Interviewer: The target is an ExbD/TolR family protein from Moraxella atlantae, possibly a single domain of it: MQISIDKNGQLFWDDTAITFAELDTRFAEQGRLAEPPTIQLCADQDSRYDTVAQVLATASQNQLTKIAFVNDL

The starting design is a 93-residue minibinder: SSEIRKKIEEALEKVMKLLEKAIKKAGGKEAKEYKNALKFAEWLYRHVKDQSPSIMRAIKIFAEILEKQIEDPELKKAFEELRRLAERYLEEN

In silico complex, binder last:
């Protein structure tokens, strides 16, 4: 799955806008899987860093420790 | 606080330099992963002077993740040092 963060701090799960509460719930569900998935974090130079930090913290809290940092040129 | 921030900047610079070196040695998918990590590290470095708890927490978690994922001992150790410094900053601030 891919998590994207735009310049306004809006979160996207793949291409669908989500709230932080939904992110937390979905991350908890993924962290309970026998093989938790790799999170593809898509942030760019315009992403708000406080939101990026919050997403990372939520993933870590839910045992999602495999993160691919996906920023193409 | 300022002293720890400077040490974090230096540790980020070291990680970025080691990532550049590792990219030259790596092939295919590994090189792409290191390039992406380098771009994220550069983004963190651009904001480290803000000294916000949010950026320092992002640096800590970034370093934690890469420390576990990377097999190169020198690069792994550099990420460990970065993680420890960010942890100190967050504990003191």

Where do they meet?

Designer: The binder's second and third helices cover a site that includes the target's helical residues Y49, V52, A53, L56 and A57, strand residues I67 and F69, and the loop from D44 to R48. All structures and binding outcomes here are computed from predicted interfaces, not measured.

Interviewer: The first round is N36L, in the binder's second helix. N36 lies against target F69 and hydrogen-bonds to its backbone. What happens?

Designer: The modelled interaction gets weaker, and no reliable pose emerges. Leucine's side chain cannot hydrogen-bond, so the binder probably loses an anchor on that strand.

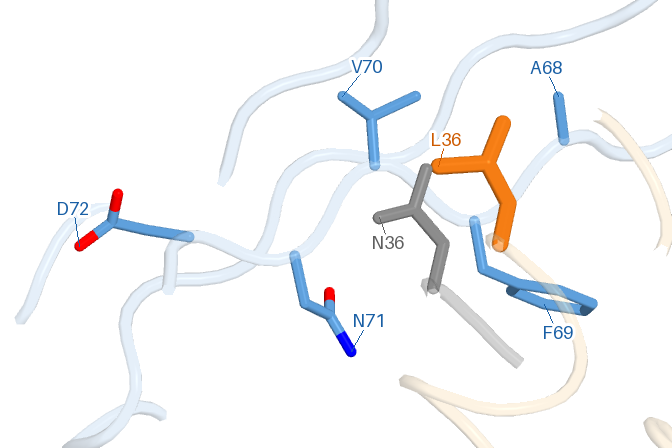
N36L near target F69 and N71, with the old side chain gray, the new one orange and target residues blue. Dashes in these pictures mark polar contacts in a single prediction; the text goes by what most predictions agree on, which may be fewer bonds.

Interviewer: In the third helix, binder I65 rests on target I67 and F69. What about I65M?

Designer: Predicted binding weakens, leaving the placement uncertain. Compact, branched isoleucine may fit this hydrophobic patch better than flexible methionine.

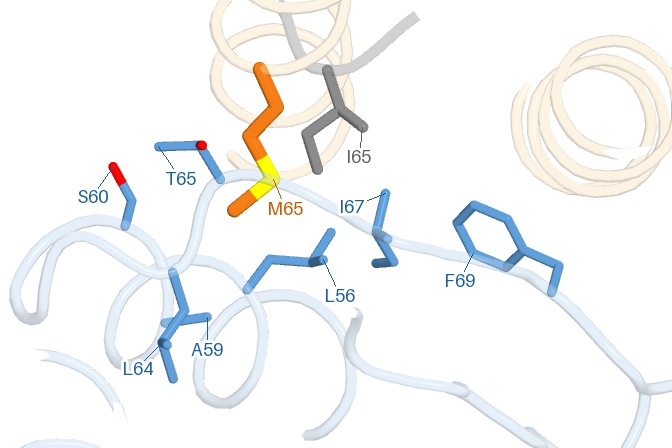
I65M beside target I67 and F69.

Interviewer: Binder W43 touches target Q45, Y49 and V52 and hydrogen-bonds to the D44 backbone. How does W43Y fare?

Designer: The modelled interaction gets stronger, making this the best design so far. Tyrosine keeps the packing but hydrogen-bonds to the backbone of target S47 and Y49 instead, and binder D50 now packs and hydrogen-bonds with Y49. A smaller ring with a hydroxyl seems to suit this loop.

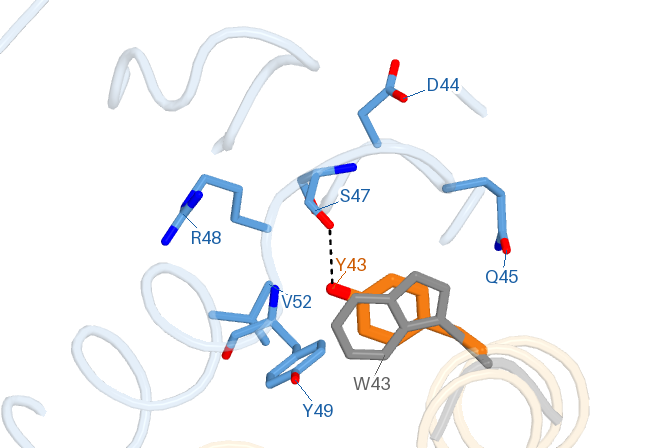
W43Y among target Q45, S47, Y49 and V52.

Interviewer: With Y43 in place, what does Q69A do? Binder Q69 hydrogen-bonds to the target's I67 backbone.

Designer: It weakens the modelled interaction. Alanine makes no lasting contact, perhaps because it is too short to reach the strand.

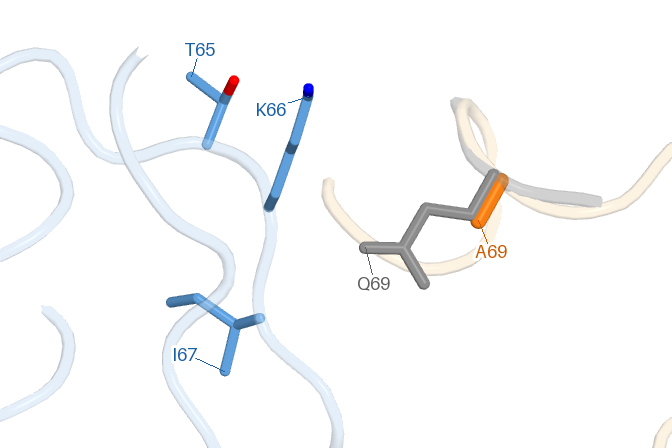
Q69A near target T65, K66 and I67.

Interviewer: Binder I55, in the third helix, leans on target Y49. And I55L?

Designer: Predicted binding strengthens, so L55 joins Y43 in the best design so far. Leucine still meets Y49, although binder S52 loses its hydrogen bond to that residue. The contacts don't explain the gain; leucine may simply sit more comfortably in a helix.

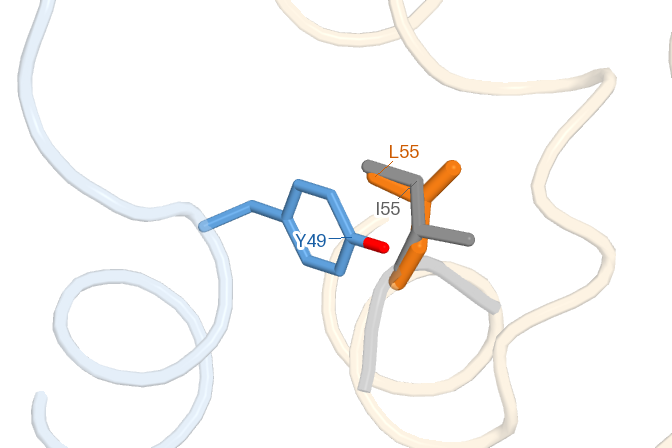
I55L beside target Y49.

Interviewer: What if L55V replaces that leucine against target Y49?

Designer: The modelled interaction becomes much weaker. Valine still touches Y49, but binder S54 loses its hydrogen bond to target D50. Valine branches near the backbone, like isoleucine, and is shorter, which may spoil the fit.

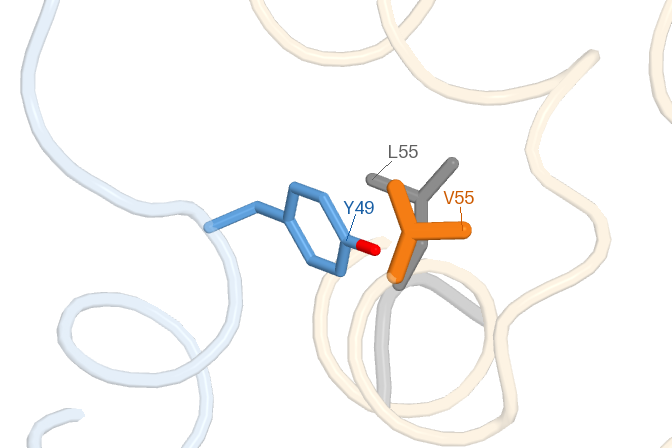
L55V beside target Y49.

Interviewer: Binder Q69 now only grazes target T65, K66 and I67. What comes of Q69I?

Designer: Predicted binding stays about level, so glutamine remains. Isoleucine finds no lasting partner, and binder F40 loses a contact with target L56. With glutamine so loosely engaged, there may be little to lose.

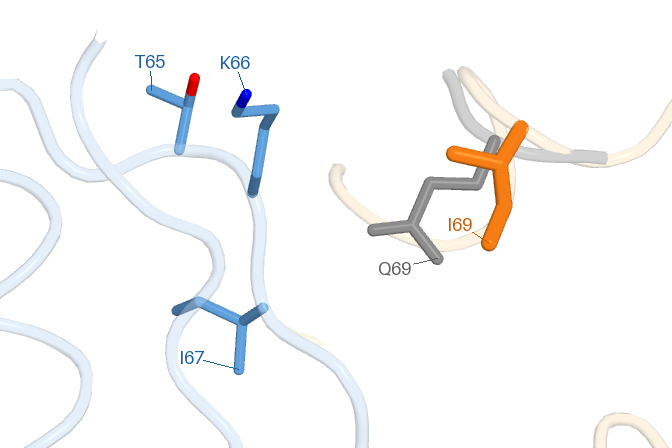
Q69I near target T65, K66 and I67.

Interviewer: How about L55E, again changing the leucine on target Y49?

Designer: The model gives a weaker interaction. Residue 55 still packs there and adds a backbone hydrogen bond with Y49, and some contacts appear elsewhere, but binder D50 and S52 lose hold of that tyrosine. A charge probably disturbs the cluster around the ring.

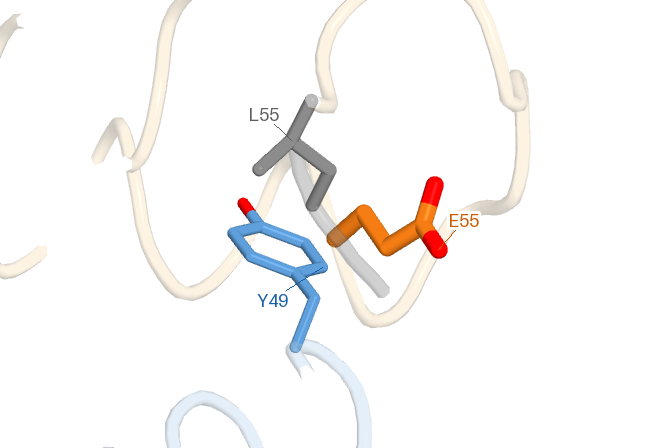
L55E beside target Y49.

Interviewer: Binder S54 touches and hydrogen-bonds to target D50. What does S54R bring?

Designer: Weaker predicted binding. Although opposite in charge to target D50, arginine only brushes it and A53. Short serine seems better placed for the hydrogen bond.

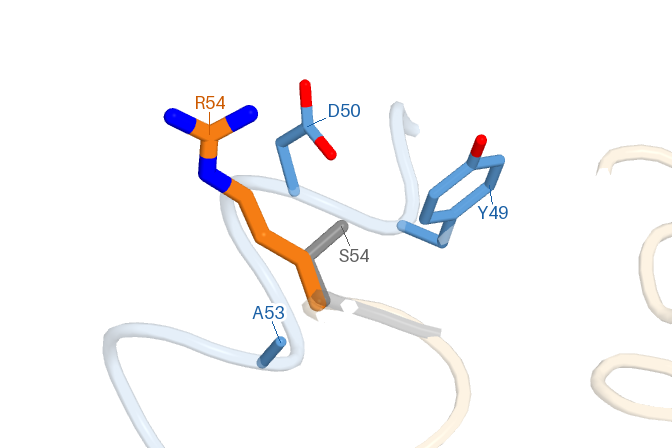
S54R near target Y49, D50 and A53.

Interviewer: Binder Y43 contacts target Q45, Y49 and V52 and bonds to the S47 and Y49 backbone. What follows from Y43L?

Designer: The modelled interaction weakens sharply, with no dependable pose. Leucine has neither ring nor hydroxyl, so it likely gives up both packing and hydrogen bonds.

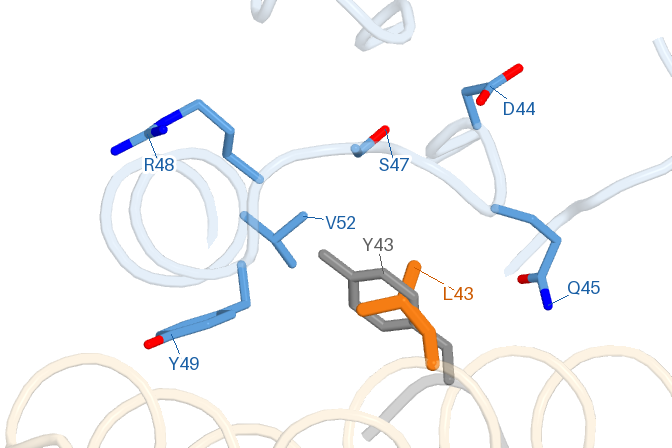
Y43L among target Q45, S47, Y49 and V52.

Interviewer: In the third helix, binder R57 lies against target A57. What is the effect of R57L?

Designer: The modelled interaction gets stronger, and the best design so far now carries Y43, L55 and L57. Leucine only skims target A53 and A57, and binder F40 loses contact with L56, so contacts offer no clear explanation. A nonpolar side chain may suit the neighboring alanines.

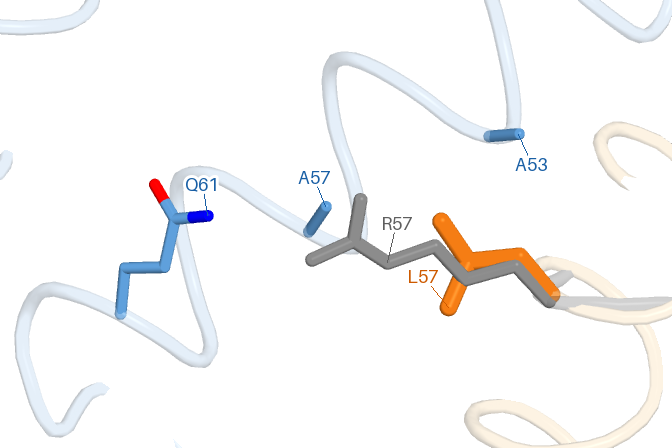
R57L near target A53, A57 and Q61.

Interviewer: Binder F40, in the second helix, sits on target V52 and F69. What about F40I?

Designer: Predicted binding is far weaker, and the pose becomes uncertain. Isoleucine is hydrophobic too, but probably cannot span those residues as the ring does.

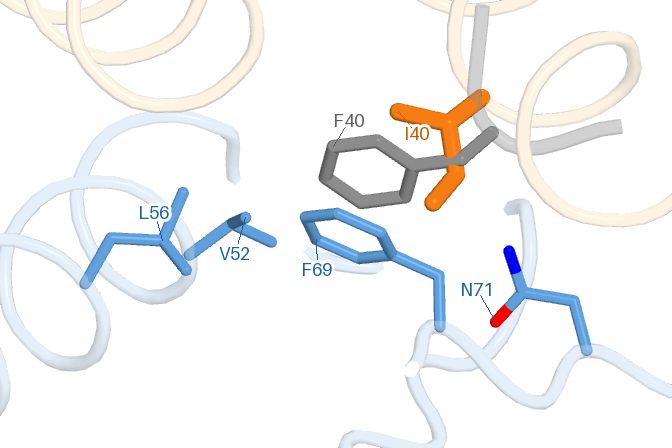
F40I among target V52, L56 and F69.

Interviewer: Binder A58 faces the target's helix, touching A53. How does A58M do?

Designer: It greatly weakens the modelled interaction, with no trustworthy placement. Methionine is likely too long for the gap between the helices.

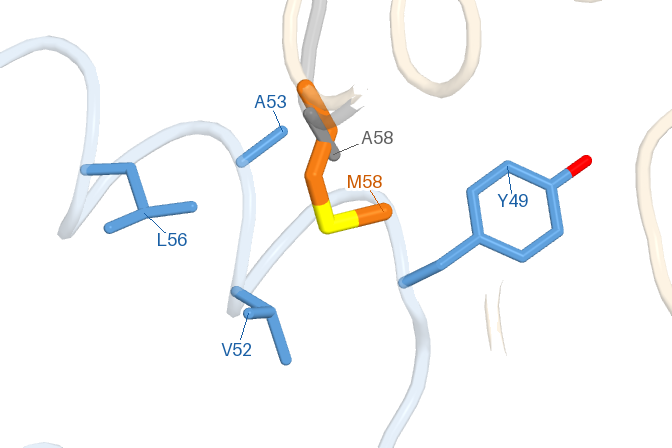
A58M near target V52, A53 and L56.

Interviewer: And L66M, where the binder's leucine meets target F69?

Designer: The modelled interaction hardly changes, so leucine stays. Methionine also rests on F69, suggesting that either hydrophobic side chain serves.

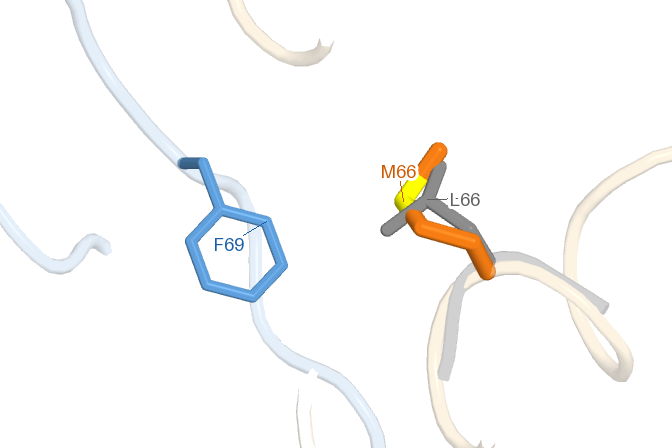
L66M beside target F69.

Interviewer: Binder R46, in the second helix, hydrogen-bonds to the target's Q45 backbone. What happens with R46N?

Designer: Predicted binding gets weaker. Asparagine keeps no stable contact, probably for lack of reach. Binder Y43 gains a contact with target S47, but binder S54 loses its hydrogen bond to target D50.

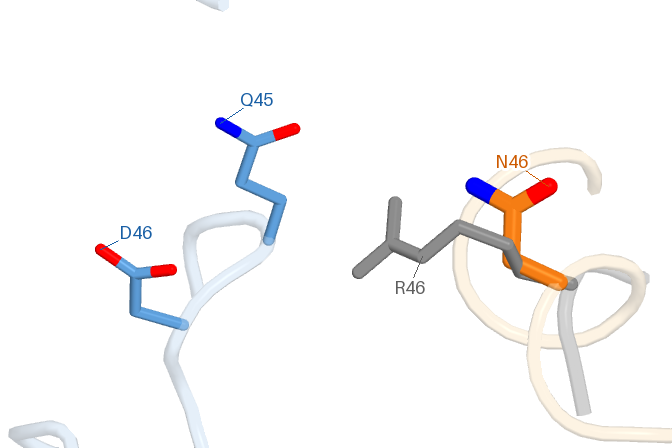
R46N near target Q45 and D46.

Interviewer: Y43F removes the hydroxyl from the binder tyrosine that bonds to the target's S47 and Y49 backbone. The result?

Designer: A weaker modelled interaction. Phenylalanine still packs against target Q45, Y49 and V52, but the hydrogen bonds vanish. That points to a role for the hydroxyl, while leucine's larger loss suggests the ring matters too.

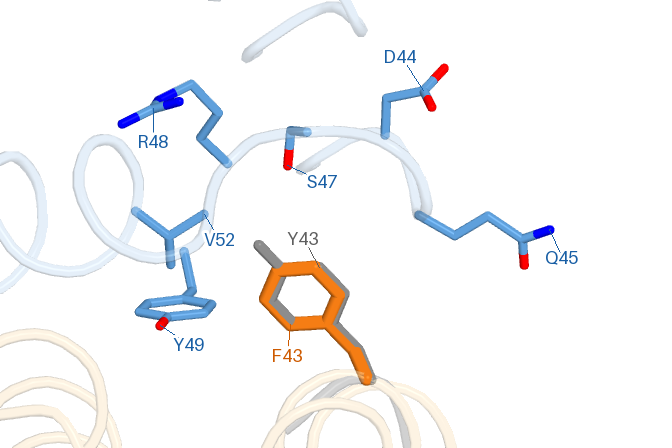
Y43F among target Q45, S47, Y49 and V52.

Interviewer: Binder Q69 has only a glancing contact with target I67. What does Q69E do?

Designer: Predicted binding is much the same, and glutamine is kept. Glutamate touches I67 just as lightly. This edge position seems tolerant, though alanine's earlier loss suggests it is not irrelevant.

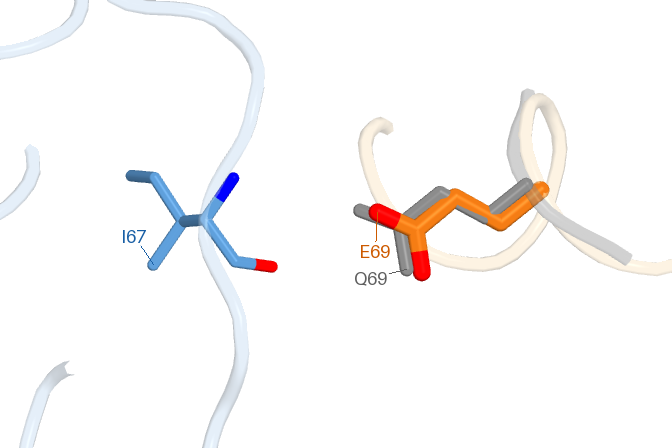
Q69E near target I67.

Interviewer: What about A58V, at the binder alanine touching target A53?

Designer: The modelled interaction holds roughly steady, so alanine remains. Valine reaches target V52, A53 and L56, and binder K39 gains a backbone hydrogen bond with Q45. However, binder F40, S54 and I61 lose packing on target V52, D50 and A57, respectively. The gains and losses may cancel.

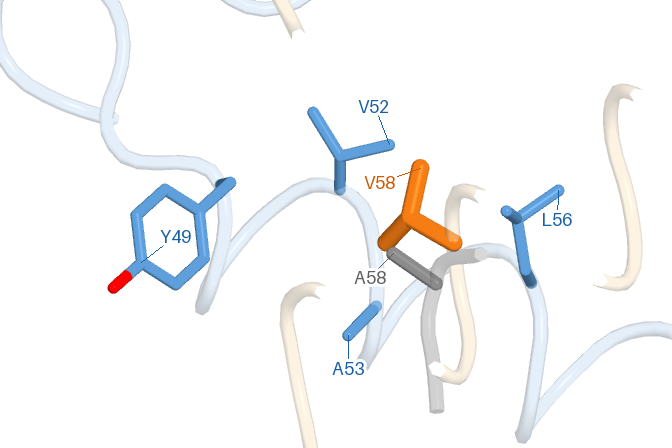
A58V near target V52, A53 and L56.

Interviewer: Binder L57 lightly touches target A53 and A57. How does L57H turn out?

Designer: The interaction weakens in the model. Histidine grazes only A57. Like arginine, it is more polar than leucine, which may matter, though such faint contacts settle little.

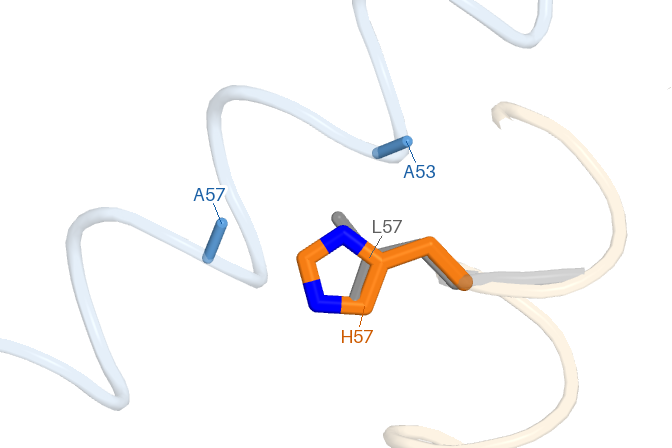
L57H near target A53 and A57.

Interviewer: Which design comes out best overall?

Designer: The one with the replacements W43Y, I55L and R57L. Its modelled interaction is much stronger than the starting design's, and its interface is predicted with confidence: SSEIRKKIEEALEKVMKLLEKAIKKAGGKEAKEYKNALKFAEYLYRHVKDQSPSLMLAIKIFAEILEKQIEDPELKKAFEELRRLAERYLEEN

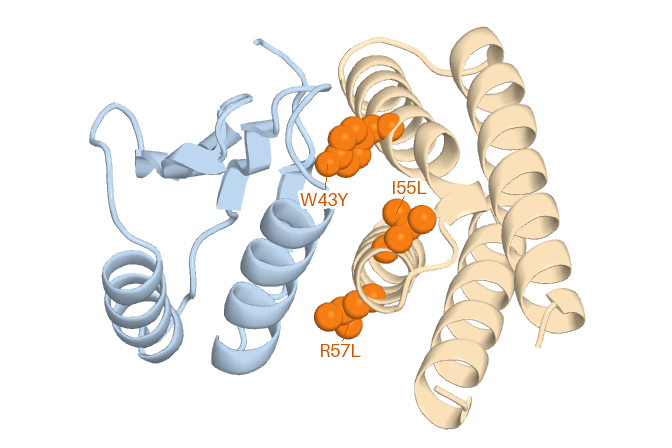
The whole final complex, with the target pale blue, the binder pale orange and the side chains that differ from the start as orange spheres.

Interviewer: So what does this target want from a binder?

Designer: The predictions favor hydrophobic packing around target Y49, V52 and F69, with hydrogen bonds to the nearby backbone. On the binder, that means tyrosine at 43 for both ring and hydroxyl, leucine at 55 against Y49, phenylalanine at 40 across V52 and F69, and isoleucine at 65 on the strand. They favor polar side chains of suitable reach at N36, R46 and S54, a small residue at 58, and leucine at 57. Position 66 accepts leucine or methionine, and 69 accepts glutamine, glutamate or isoleucine.

They argue against losing the ring at 40 or 43, methionine at 58 or 65, valine or glutamate at 55, and alanine at 69, and against swapping a well-placed hydrogen bond for hydrophobicity or charge alone.